Biochemist: The starting design is a nanobody against ribonuclease VapC4 from Mycobacterium tuberculosis.

The target sequence is: MNVRRALADTSVFIGIEATRFDPDRFAGYEWGVSVVTLGELRLGVLQASGPEAAARRLSTYQLAQRFEPLGIDEAVSEAWALLVSKLRAAKLRVPINDSWIAATAVAHGIAILTQDNDYAAMPDVEVITI

The starting nanobody is: ELQLVESGGGLVQAGGSLTVSCAASGDVSSAQYMGWSRQAPGKERELVAEILKDGTINYADTVKGRFTISRDNAKNTLYLQMNSLKPEDTAMYYCAAVQKTDSFYGSHWGQGTQVTVSG

Structure prediction before any mutation:
């Protein structure tokens, strides 16, 4: 069985309206979600401008809540420290939440599924733009 | 790998009823959720109805009160009973399931069954 595993980042969930389940977003992958992504989605609800945006972001957050997230344990923390050390040695920006999401993927030996380019500089992790 | 096969689609007159079925090749009693989506020609796929692992059922607003989702765990089969059908319900109907493996989730769905509502 050649099932690939990947971590779906926050942008993947933002790109899915809560009333649409579209398996093409995850085609060919077993997928997980980071606890950091749940936090970012919740923050998006709290920061929404107006009731329509708040309702859409709440629906996206509730969709993601249906899934048990991958947490931050000692292995993820160690991966994060190494990843941040490499970024700083290269004199690159360290986006805090993206670095924790990337560290989660590194610790589990899986790729990141994303809809944006925020992970392009992250070392040691395969990034799949969908 | 879990396989889902839809059946029961067909041509029906407006105001009529139809039930579509989704047979699963394995045990789906523990699936994180199962549901029905539909895609009309030239339109994006939309969720129609879903049933979650805890038994919670949600419907799209456009079908609420007319469609009923149910599951027979002994037969590994998901149903969608569609009443008071409208031409706007014409679409390919897809069954979907999400199953947990370890801390990861696999999304599965079938090839669909066509429902056409005339008149």
């Amino acid at each position: 069985m050649n099932v690939r595993r990947a971590l779906a980042d926050t942008s993947v969930f933002i790109g899915i309206e809560a009333t649409r389940f579209d398996p093409d977003r995850f085609a060919g992958y077993e997928w997980g979600v980071s606890v950091v992504t749940l936090g970012e989605l919740r923050l998006g609800v709290l920061q929404a401008s107006g009731p329509e945006a708040a309702a859409r972001r709440l629906s996206t957050y509730q969709l993601a809540q249906r899934f048990e997230p991958l947490g931050i344990d000692e292995a993820v923390s160690e991966a994060w420290a190494l990843l941040v050390s490499k970024l700083r040695a290269a004199k690159l920006r360290v986006p805090i939440n993206d670095s924790w999401i990337a560290a989660t993927a590194v610790a589990h030996g899986i790729a990141i599924l994303t809809q944006d380019n925020d992970y392009a500089a992250m070392p040691d992790v395969e990034v799949i733009t969908i | 790998e879990l396989q889902l096969v839809e059946s029961g689609g067909g041509l029906v007159q407006a105001g009529g009823s139809l039930t579509v079925s989704c047979a699963a090749s394995g045990d789906v009693s523990s699936a994180q959720y199962m549901g029905w989506s539909r895609q009309a020609p030239g339109k994006e796929r939309e969720l129609v109805a879903e049933i979650l692992k805890d038994g919670t059922i949600n419907y799209a607003d456009t079908v609420k009160g007319r469609f009923t989702i149910s599951r027979d765990n002994a037969k590994n089969t998901l149903y969608l009973q569609m009443n008071s059908l409208k031409p706007e319900d014409t679409a390919m109907y897809y069954c979907a399931a999400v199953q947990k493996t370890d801390s990861f989730y696999g999304s599965h769905w079938g090839q669909g069954t066509q429902v056409t509502v005339s008149g």

How does it sit on the target?

Structural biologist: The structures and the effects on binding are all computed, not measured. Numbering runs sequentially along each chain, without an antibody scheme.

CDR3 makes most of the contacts. Its F104 nestles among target R5, E30, W31, G32, L70 and I110, while its Y105 lies against target W31 and F67. Binder K100 and D102 form salt bridges with target E68 and R5, respectively. Around them, binder Y33 and V98 meet target F21, binder L52 meets target R66, and framework W109 rests on target P23.

Biochemist: What does T101R in CDR3 do?

Structural biologist: It is predicted to strengthen binding, and this design becomes the incumbent, the best so far and the base for the next change. Threonine only grazes target R5 and E30. Arginine makes a backbone hydrogen bond to R5 and a salt bridge with E30, so a long, positive side chain plausibly suits this acidic spot. Binder Y33 also gains contact with target R66.

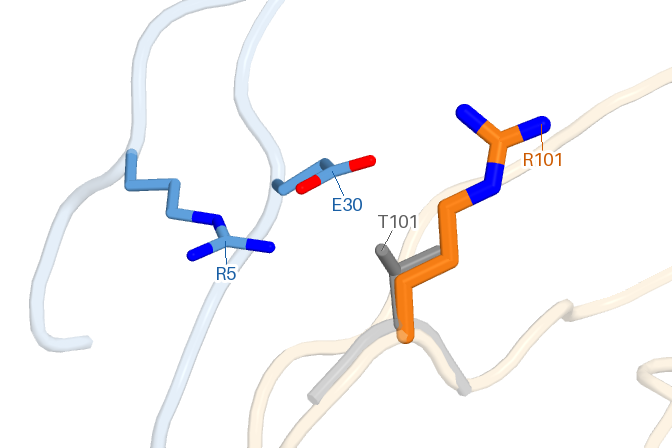
Close-up of T101R with target R5 and E30, showing the old side chain in gray, the new one in orange and target residues in blue. These views use one predicted model apiece and draw its polar contacts as dashes; the discussion ignores those that don't recur across predictions.

Biochemist: And Y33I, in CDR1?

Structural biologist: Predicted binding is slightly improved, so the change is carried forward. Tyrosine leans on target R66, whereas the smaller isoleucine hardly reaches it. The contacts don't explain this small gain.

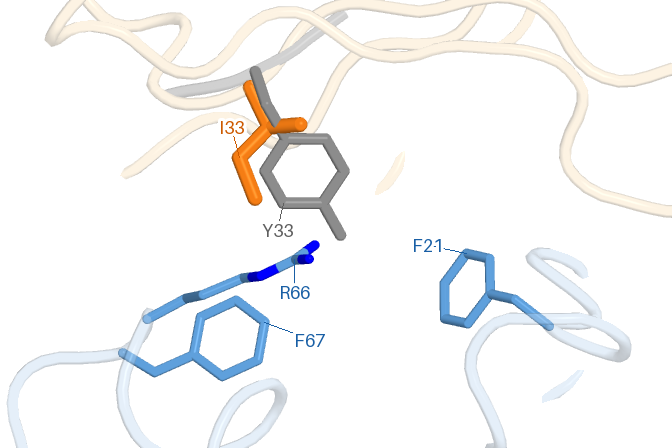
Close-up of Y33I with target F21, R66 and F67.

Biochemist: What about G106E, back in CDR3?

Structural biologist: That is predicted to weaken binding, and the incumbent stays. Glycine just brushes target E30 and W31, but glutamate presses against E30, bringing like charges together. Repulsion or crowding may outweigh the new framework contacts with target R20 and F21.

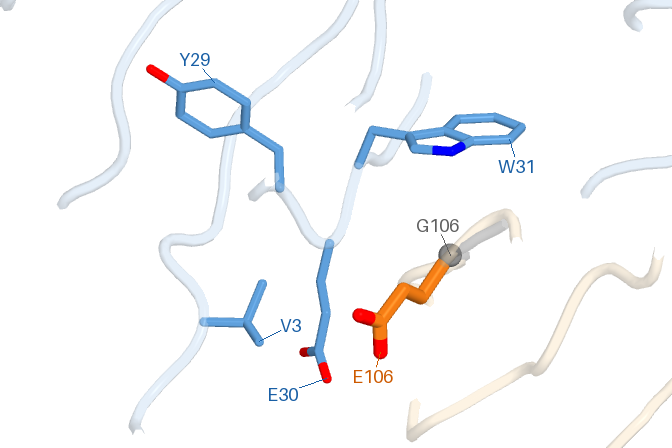
Close-up of G106E with target V3, Y29, E30 and W31.

Biochemist: How do the CDR3 changes S103F and S107A fare together?

Structural biologist: They are predicted to strengthen binding, and both enter the incumbent. Each serine makes only glancing contact. Binder F103 now lies against target E68 and L70, and binder A107 against P23 in a target helix. Better nonpolar packing is a reasonable explanation, though this design cannot divide the credit.

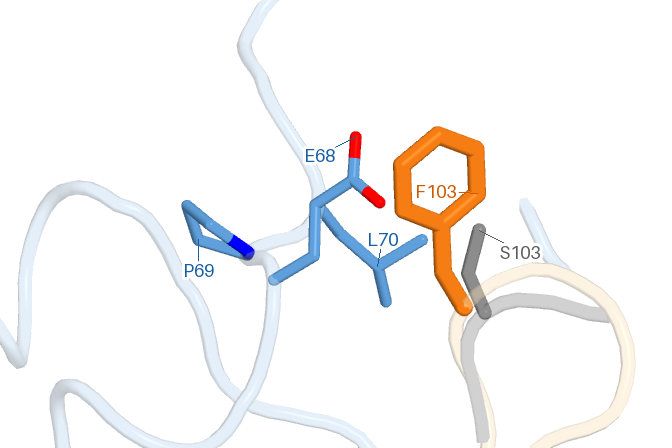
Close-up of S103F with target E68, P69 and L70.

Biochemist: What happens with F104L?

Structural biologist: Predicted binding is greatly reduced, so phenylalanine stays. Its ring spans target strand residues R5, W31 and G32 and loop residues L70 and I110. With leucine, the nanobody cannot be placed reliably. Leucine is hydrophobic too, which suggests that the ring's size and flat shape matter.

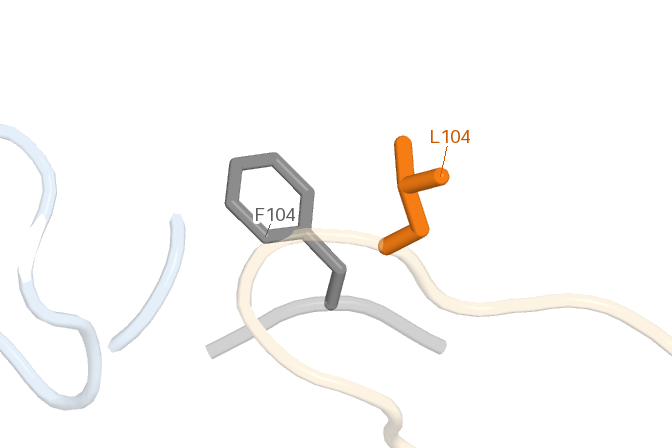
Close-up of F104L, with the old binder laid onto the new pose and no target residue near enough to be drawn.

Biochemist: And F103D?

Structural biologist: Predicted binding is essentially unchanged, and the incumbent keeps F103. Aspartate loses the packing against target E68 but still meets L70, while binder A107 gains contact with target W31. An aromatic ring seems dispensable here.

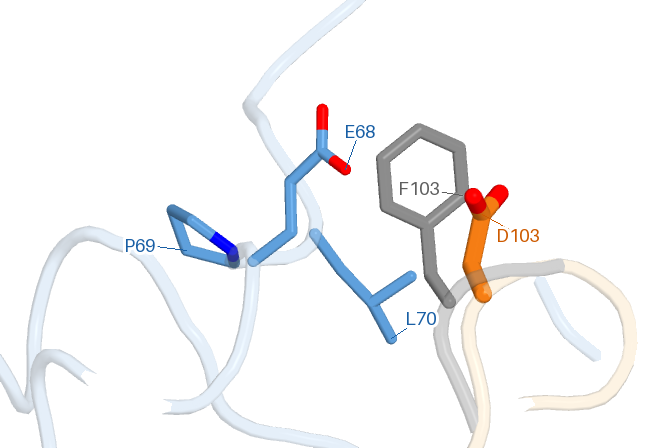
Close-up of F103D with target E68, P69 and L70.

Biochemist: Suppose F103D comes with A107E.

Structural biologist: That pair is predicted to weaken binding and is not kept. Binder E107 trades alanine's contact with target P23 for a salt bridge with R25 and packing against F26 and W31. Binder D103 now sits near the like charge of target E68. Since F103D alone makes little difference, adding A107E appears to tip the balance. Perhaps the longer side chain shifts the fit at a cost the salt bridge cannot repay.

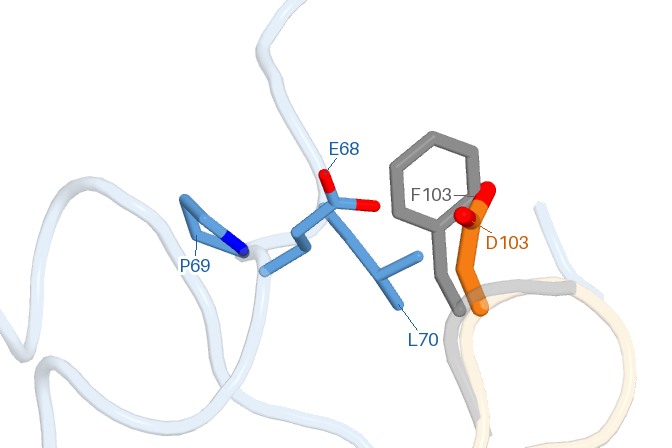
Close-up of F103D in this paired design, with target E68, P69 and L70.

Biochemist: What does Y105D do?

Structural biologist: It is predicted to weaken binding sharply, leaving the incumbent in place. This CDR3 tyrosine pairs backbone to backbone with target W31, lies against W31 and F67, and hydrogen-bonds to the backbone of target E68. The aspartate design has no trustworthy bound arrangement. A short, charged side chain probably cannot cover that aromatic surface or reach as far.

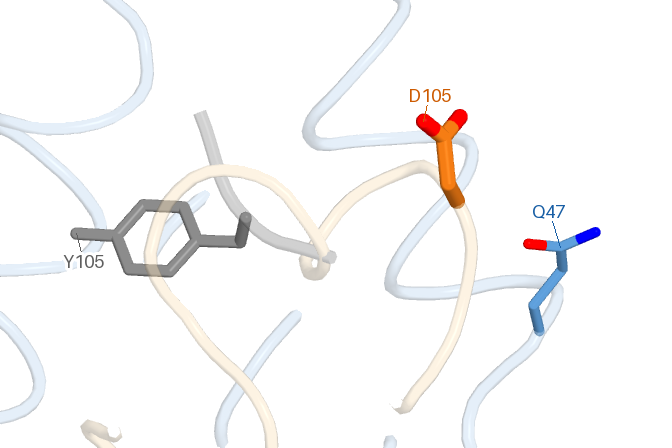
Close-up of Y105D with target Q47, the old binder laid onto the new pose.

Biochemist: And Y105L together with G106S?

Structural biologist: Predicted binding is greatly reduced, and neither change is kept. The nanobody's position is too uncertain to assign new contacts. Leucine lacks the ring and hydroxyl that tyrosine offers the target, while serine adds a side chain where glycine skims target E30 and W31. Either could contribute.

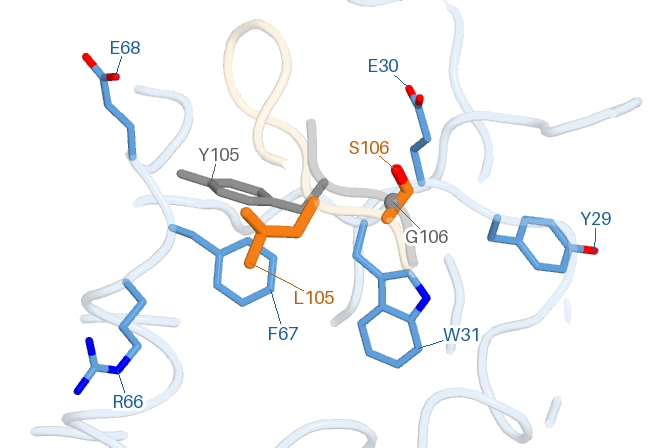
Close-up of Y105L and G106S with target Y29, E30, W31, R66, F67 and E68.

Biochemist: How about L52G in CDR2, combined with G106M?

Structural biologist: Together they are predicted to weaken binding severely, so the incumbent holds. Glycine gives up most of leucine's contact with target R66, and methionine pushes against target V3 and E30. Binder A107 also leaves target P23, although binder I33 gains packing. Lost support in CDR2, extra bulk in CDR3, or both may be responsible.

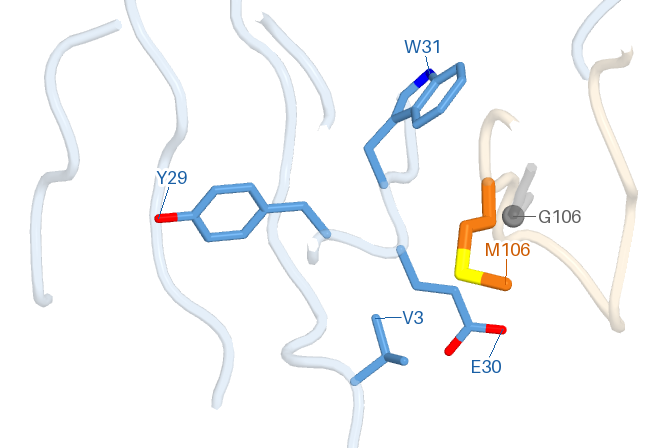
Close-up of G106M with target V3, Y29, E30 and W31.

Biochemist: What comes of D102E with F103D?

Structural biologist: Predicted binding is reduced, and the pair is set aside. In the incumbent, D102 scarcely reaches target R5, whereas the longer glutamate forms a salt bridge with it. Binder D103 again retains target L70 and loses E68. Comparison with F103D alone points to D102E, at least in this combination, but the contacts give no clear reason.

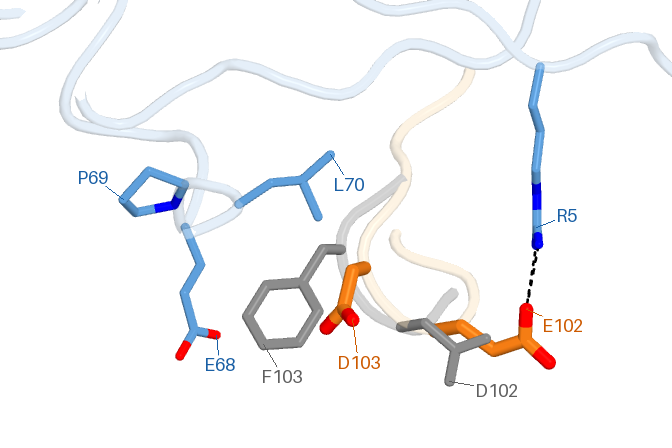
Close-up of D102E and F103D with target R5, E68, P69 and L70.

Biochemist: And I33E with L52E?

Structural biologist: Predicted binding is about unchanged, so the incumbent remains. Unlike isoleucine, binder E33 forms salt bridges with target R20 and R66 and lies against F21 and F67. Binder E52 keeps leucine's contact with target R66 and adds a salt bridge. However, binder V98 loses target W31, and binder W109 loses target P23. Those losses, plus the cost of stripping water from charges, may cancel the gains.

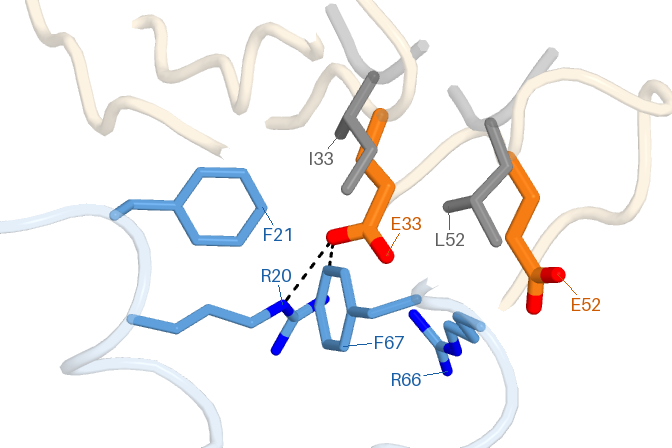
Close-up of I33E and L52E with target R20, F21, R66 and F67.

Biochemist: What about T56S in CDR2 with G106S?

Structural biologist: The combination is predicted to weaken binding and is not carried forward. Binder position 56 has no consistent target contact with either side chain. Binder S106 presses on target E30, which glycine only brushes, and binder L52 loses target R66. G106S is the likelier cause, though it isn't isolated. Serine is uncharged, so the difficulty here may involve space or backbone shape.

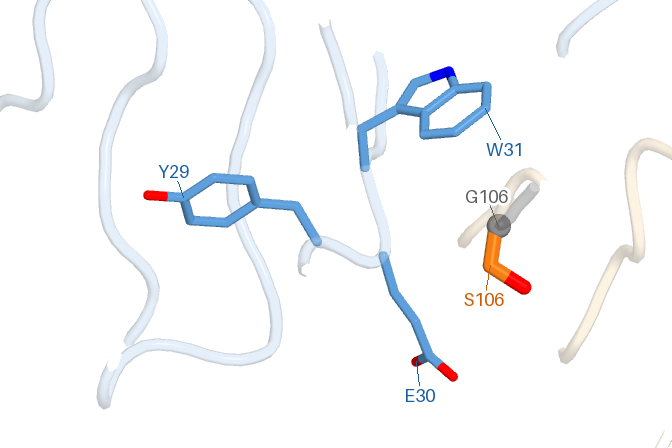
Close-up of G106S with target Y29, E30 and W31.

Biochemist: And V98I, in CDR3?

Structural biologist: Predicted binding is effectively unchanged, and valine stays. Valine touches target F21 and W31, while isoleucine retains only W31. Framework L47 also shifts from target R20 to T19. The interface seems to accommodate the extra carbon without benefiting.

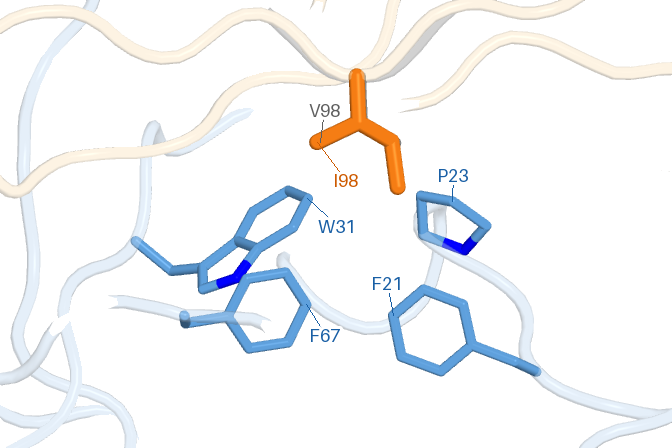
Close-up of V98I with target F21, P23, W31 and F67.

Biochemist: Which design ranks highest overall?

Structural biologist: The one carrying Y33I, T101R, S103F and S107A. Its predicted binding is greatly improved over the start, although confidence in the modelled interface is only moderate.

Its sequence is: ELQLVESGGGLVQAGGSLTVSCAASGDVSSAQIMGWSRQAPGKERELVAEILKDGTINYADTVKGRFTISRDNAKNTLYLQMNSLKPEDTAMYYCAAVQKRDFFYGAHWGQGTQVTVSG

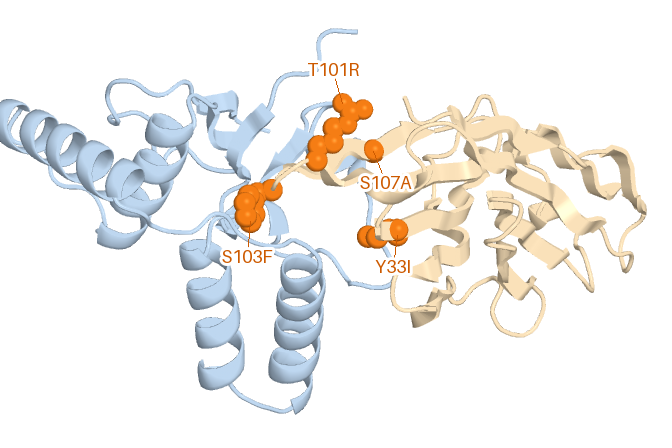
The whole final complex, with the target in pale blue, the binder in pale orange and side chains that differ from the start as orange spheres.

Biochemist: So what does this target want from a binder?

Structural biologist: The predictions favor an aromatic core in CDR3, with F104 against target R5, W31, G32, L70 and I110, and Y105 against target W31 and F67, held by hydrogen bonds to the target backbone. Around that core, the best design has salt bridges from binder K100 to target E68 and from binder E50 to target R66, with packing from binder L47, L52, V98 and W109.

They also favor arginine over threonine at binder position 101, aspartate over glutamate at 102, glycine at 106 and a small side chain such as alanine at 107. Position 103 accepts phenylalanine or aspartate, and 98 accepts valine or isoleucine.

They argue against replacing either core ring with a smaller side chain, adding bulk or negative charge at binder position 106, or assuming that another salt bridge will improve predicted binding.